# A nanobody against a DUF1799 domain-containing protein

The target is a DUF1799 domain-containing protein from Ascidiaceihabitans, or possibly one domain of it.

Target sequence: MIVWAEHIPAFHAFLAVCGQWRAFEVDGRIVPIALDYTAARAGLKLAGIKIKPKVWADLQTIELAALKAMREKLK

Starting nanobody: QVQLVESGGGPVEAGGSLRLSCAASGRTDSIHAMAWFRQAPGKEREFLSVLLWKYNIISIADSVKGRFTMSRDPAKITVYLQMNGLKPEDTAVYYCAAFLSPNYYGAVYPERYDDWGQGTQVTVSS

Folding the sequences together gives this model.
């Protein structure tokens, strides 16, 4: 379980884009593999959220934690 | 509709600890996040913490970071708020809320939450 301070921009960016996953089917199950970065970028632009390199790195950390949690639920 | 029941509030001396619980029932499969808010008399509701259910990610407000922690029971739809180092300014009604939108944007704002518990009073004496 990852805990983020509410003010951290990457958490708010994740909230804006966390529905945009790339996935593929394995044994009849849909397995997410990464955020769809093209769709996520479009969502961030519409939300008016600027992504600096540090914010992007933090967002990928949140992405990895979210992927781990979703894959564990599939098992 | 989701029903939420908070418990664990009450009087406590400054420096003390309390653990709040919130159990969800009803259409719990529609819950995307659960959060804690508080409201002191004459003030607006203040965001404390949110758990993004399927992602197992927690965010916590700066004002309580280091003193309050949020957790969940993995076996049931229940969240906890552990409150340590309590101060008189923590006196408030504490609310649990459920976020039913698959679009998480704004999940730190109380107006985005669909279902709320009745609240539990926490009173911190000096």

Numbering runs sequentially along each chain, not by an antibody scheme. Every structure, and every gain, loss or neutral effect described here, is a computational estimate rather than a measurement.

The starting design lays CDR2 across the target's helices. Nanobody residues Val50, Leu52, Ile57 and Ser59 gather around target Phe11, while Tyr55 reaches toward target Trp21. From CDR3, Tyr104 and Tyr105 flank target Leu15. This design is the current lead until another improves on it.

## CDR2 and the neighboring CDR3 tyrosines

The first design makes the replacement Y55F. Nanobody Tyr55 contacts target Phe14, Cys18, Trp21, Ala66 and Met70, and hydrogen bonds to Trp21 and the Cys18 backbone. The change is expected to hurt badly, and the complex cannot be modelled reliably. Phenylalanine keeps the ring but lacks the hydroxyl, which suggests that the hydrogen bonds help fix this loop in place.

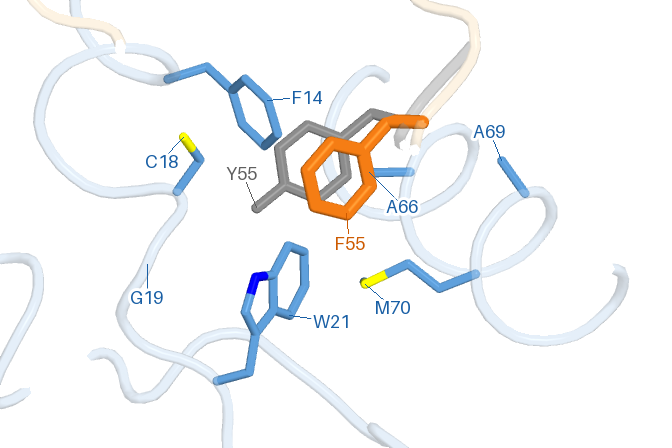
Y55F overlaid on the lead's pose near target Phe14, Cys18 and Trp21, with the old side chain gray, the new one orange and target residues blue. Each close-up shows one of several predicted models, with close polar atoms joined by dashes; only those that persist from model to model count as bonds in the text.

Next come N56I and S59D, where Asn56 touches target Met1 and Ser59 touches target Phe11. Together they are expected to hurt greatly. No dependable pose emerges. A carboxylate beside a phenyl ring could be costly to bury, but the two effects cannot be separated.

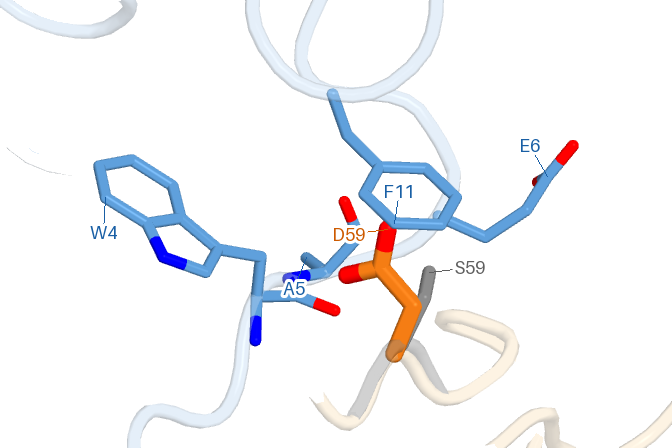
S59D overlaid on the lead's pose near target Trp4, Glu6 and Phe11.

In CDR3, Y105L replaces a tyrosine lying against target Leu15 and Ala16. This is expected to hurt, and the nanobody's placement becomes uncertain. Leucine may cover the patch less well in these surroundings, though no reliable contacts are available to show it.

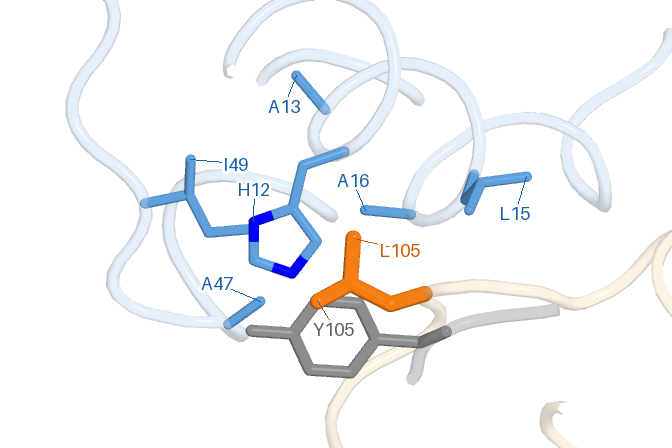
Y105L near target His12, Leu15 and Ala16.

I57Y alters a side chain nestled among target Phe11, Phe14 and Ala66. The replacement is expected to hurt severely. The model finds no convincing arrangement, perhaps because a long ring with a polar tip does not fit this hydrophobic space.

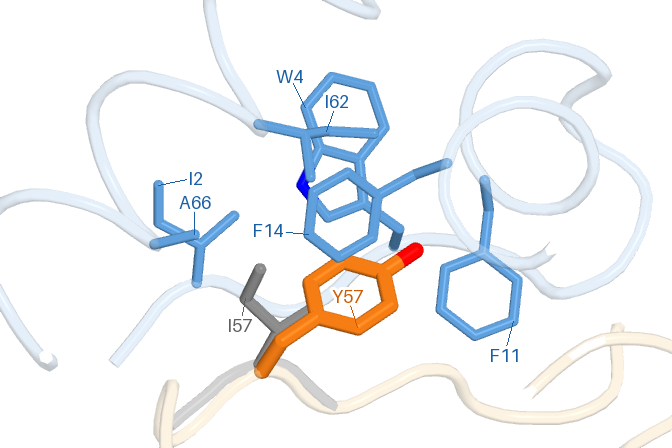
I57Y overlaid on the lead's pose near target Phe11, Phe14 and Ala66.

Another design pairs L52E with Y104L. Leu52 contacts target Phe11, Phe14 and Leu15, and Tyr104 contacts target Leu15 and Cys18. The pair is expected to hurt a great deal, leaving no trustworthy pose. Charge amid three hydrophobic side chains is a plausible cause, although Leu104 may contribute.

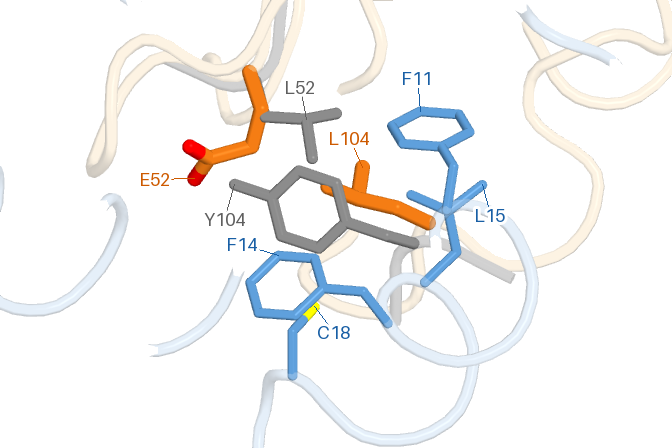
L52E and Y104L overlaid on the lead's pose near target Phe11, Phe14, Leu15 and Cys18.

## The patches at target Met70 and Leu15

K54L and V108L act on separate loops. Lys54 rests against target Met70, while Val108 only grazes target Phe11. This combination is expected to help, and it becomes the current lead. Leu54 keeps the Met70 contact without a charge, and the longer Leu108 reaches target His12 and Leu15. Added hydrophobic coverage is a likely reason, but neither replacement can be credited alone.

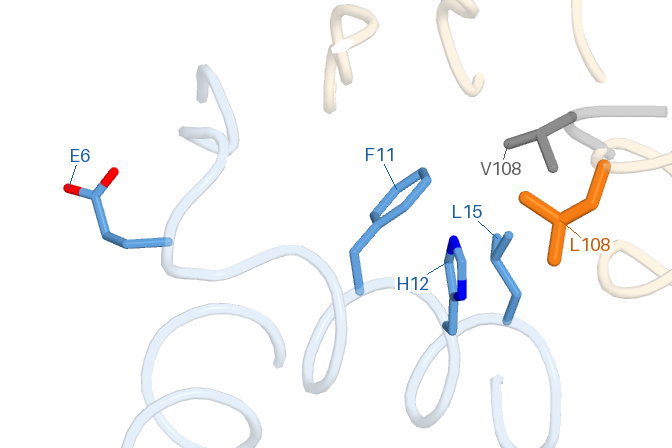
V108L near target Phe11, His12 and Leu15.

Y104I and L108A change two neighbors of target Leu15, with Tyr104 also touching target Cys18 and Leu108 touching target His12. They are expected to hurt substantially. The binding mode is left unresolved. Alanine probably cannot span the gap that leucine fills, and isoleucine's early branch may fit poorly at 104.

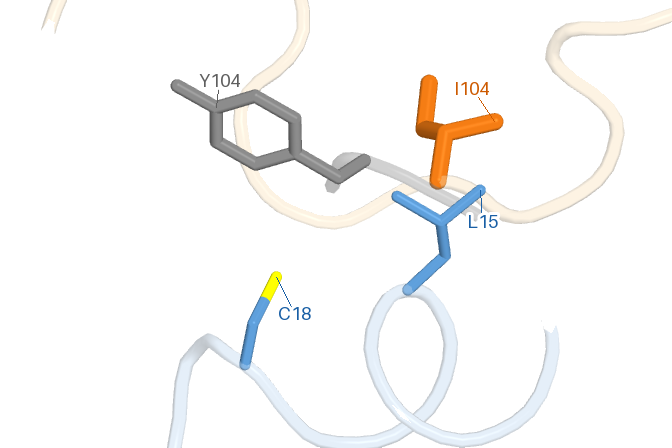
Y104I overlaid on the lead's pose near target Leu15 and Cys18.

## The rim of CDR2 and the CDR3 contacts

In the current lead, Asn56 merely brushes target Met1 and Ala69. Replacing it through N56H is expected to make little difference, so asparagine stays. His56 makes fuller contact with Ala69, but that extra touch at the rim apparently adds little.

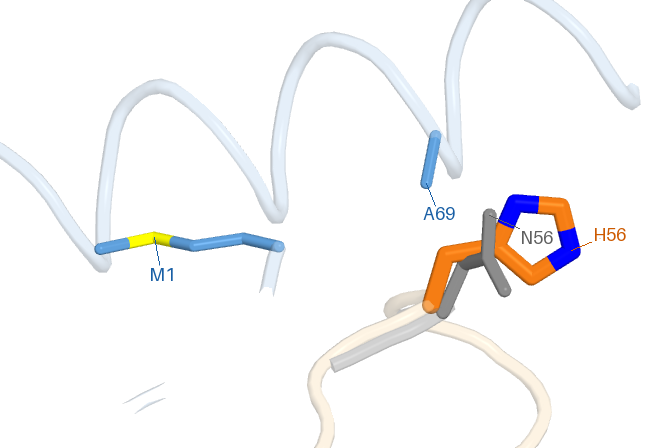
N56H near target Met1 and Ala69.

N56G removes the same rim side chain and comes with Y105A. Here Tyr105 contacts target Leu15, Ala16 and Ile49 and shares a backbone hydrogen bond with Leu15. The design is expected to hurt binding. Gly56 only skims Met1, and Ala105 retains just a trace of contact with Leu15. The lost coverage at 105 seems the likelier cause, though glycine could also loosen CDR2.

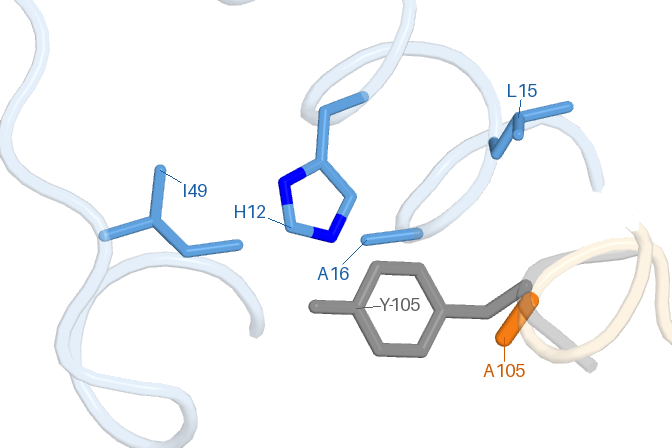
Y105A near target Leu15, Ala16 and Ile49.

Y104M and Y105L replace both tyrosines flanking target Leu15, the first also touching target Cys18 and the second target Ala16 and Ile49. The double replacement is expected to help and is carried forward as the current lead. Met104 keeps both contacts. Leu105 holds Leu15 and Ala16 but gives up Ile49 and the backbone hydrogen bond, while nanobody Ile57 gains target Ile62.

The contacts do not readily explain the gain. Y105L alone was unfavorable in the starting design, so its effect may depend on flexible Met104 or the leucines introduced earlier.

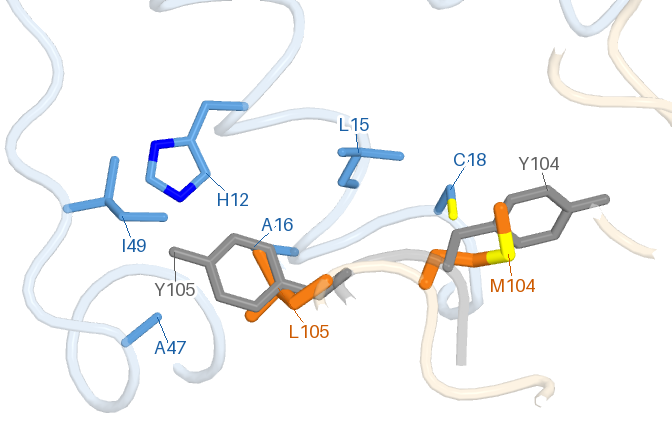
Y104M and Y105L near target Leu15, Ala16 and Cys18.

M104K swaps the methionine touching target Leu15 and Cys18 for another long, flexible chain. This single change is expected to hurt sharply. Lys104 keeps Cys18 but loses Leu15, suggesting that length is not enough and that a charge suits this patch poorly.

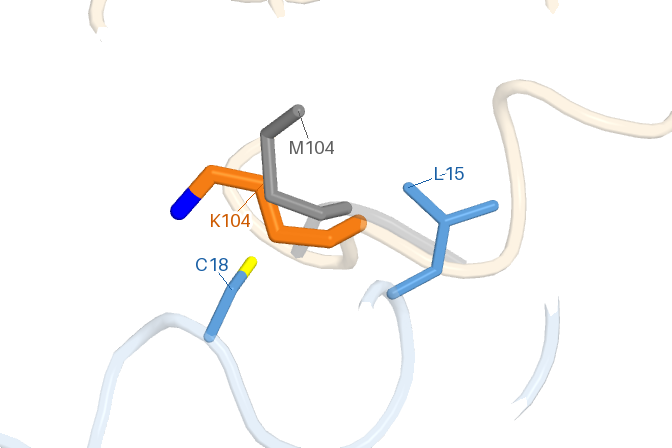
M104K near target Leu15 and Cys18.

## Around target Phe11 and Phe14

L52W enlarges the residue that meets target Phe11, Phe14 and Leu15. It is expected to hurt heavily. No clear docking position is found, probably because the indole ring needs more room than the site offers.

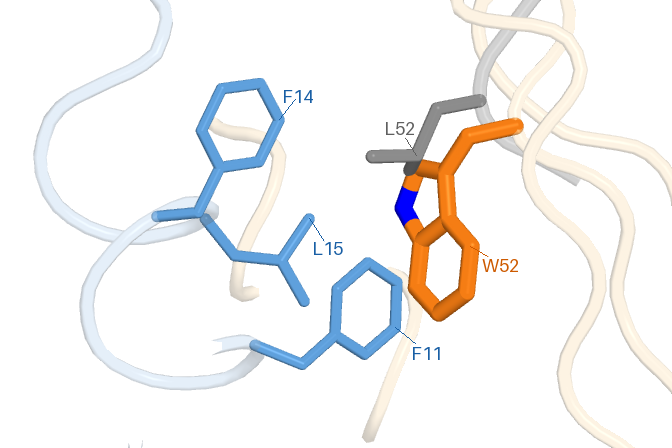
L52W near target Phe11, Phe14 and Leu15.

L52V changes that leucine again, alongside L108I, where Leu108 contacts target His12 and Leu15. These replacements are expected to hurt considerably. Val52 retains only Phe11, Ile108 scarcely reaches His12, and nanobody Leu105 also loses Leu15. Both new residues branch next to the backbone, which may deny them leucine's reach, although their individual costs are unknown.

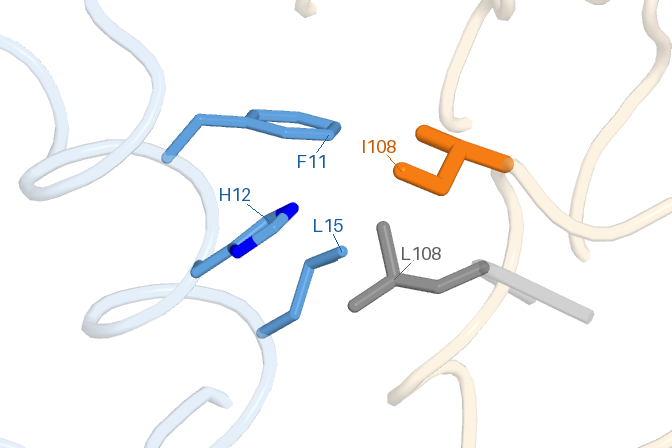
L108I near target Phe11, His12 and Leu15.

S59L replaces the small polar residue beside target Phe11. The change is expected to help, giving a new current lead. Leu59 contacts both Phe11 and target Val3, and nanobody Ile60 gains a backbone hydrogen bond with Val3. The hydrophobic side chain probably bridges the target's helix and its N-terminal strand, supporting backbone pairing.

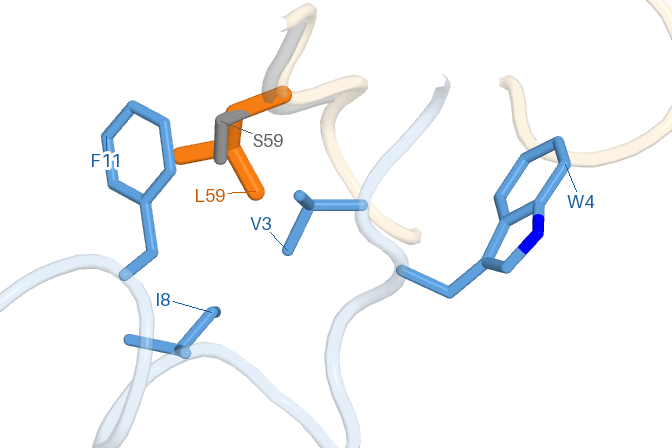
S59L near target Val3, Trp4 and Phe11.

The following design combines L54Y and L108V. Leu54 lies against target Met70, and Leu108 now contacts target Phe11, His12 and Leu15. Together the replacements are expected to hurt markedly. Tyr54 makes only glancing contact with target Ala69, Met70 and Lys73, and Val108 hardly meets His12. Nanobody Leu59 gains target Ile8, but Met104 loses Cys18 and Leu105 loses Leu15. CDR3 appears less well seated, though either replacement could be responsible.

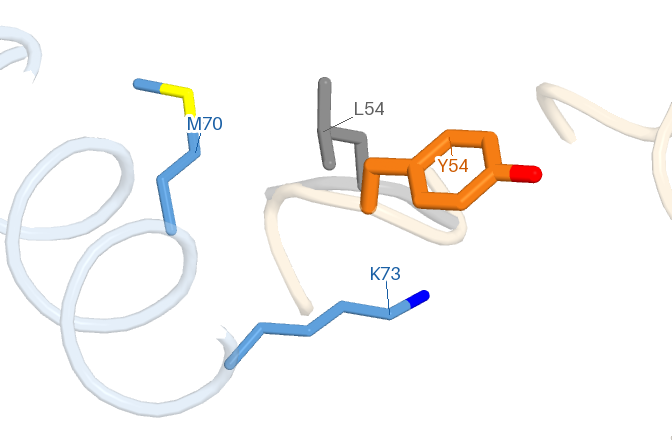
L54Y near target Met70 and Lys73.

I57L and L59I exchange isomers. Ile57 contacts target Phe11, Phe14 and Ala66, while Leu59 contacts target Val3 and Phe11. The exchange is expected to hurt a great deal. Leu57 touches Phe14 and target Ile62, and Ile59 keeps only Phe11. Nanobody Val50 and Leu108 lose Phe11, and Tyr55 loses its hydrogen bond to Trp21. With composition unchanged, the position of the branches seems to matter, at one site or both.

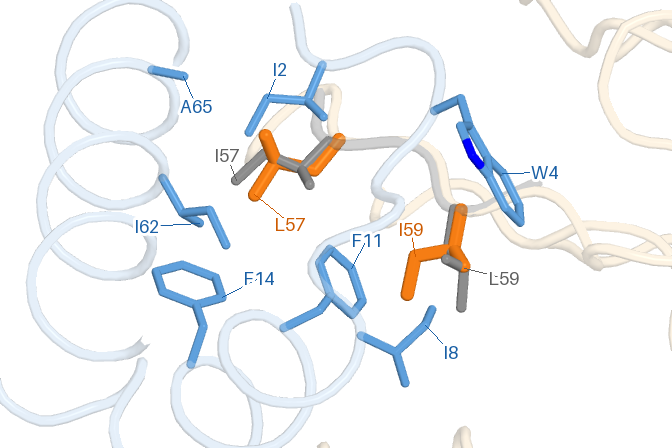
I57L and L59I near target Phe11, Phe14 and Ile62.

## What this target wants

The best design carries K54L, S59L, Y104M, Y105L and V108L. It is predicted to be far better than the start, with moderate confidence in the modelled interface.

Final nanobody: QVQLVESGGGPVEAGGSLRLSCAASGRTDSIHAMAWFRQAPGKEREFLSVLLWLYNIILIADSVKGRFTMSRDPAKITVYLQMNGLKPEDTAVYYCAAFLSPNMLGALYPERYDDWGQGTQVTVSS

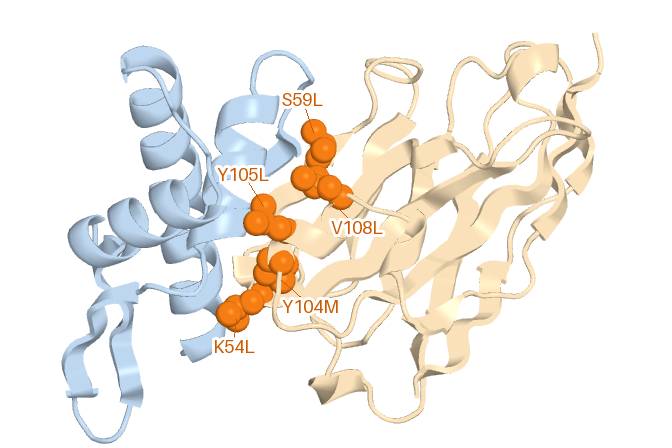
The final complex, with the target pale blue, the nanobody pale orange and side chains that differ from the start as orange spheres.

The predictions favor closely fitted aliphatic side chains over target Phe11, Phe14 and Leu15, supplied by nanobody Val50, Leu52, Ile57, Leu59 and Leu108. They favor tyrosine at 55, with its hydroxyl available to target Cys18 and Trp21. Leu54 against target Met70 and the Met104 and Leu105 pair beside target Leu15 are also favored, but only in the combinations tried.

Along the edge, nanobody Asn56, Ile58 and Ile60 form backbone hydrogen bonds with target Met1 or Val3, and framework Lys65 makes a salt bridge with target Glu6. Position 56 accepts either asparagine or histidine.

The predictions disfavor large aromatics at 52 and 57, lysine at 104 and loss of the Tyr55 hydroxyl. Paired replacements also argue, less directly, against acidic residues at 52 or 59, short side chains at 52, 105 or 108, and treating leucine and isoleucine as interchangeable.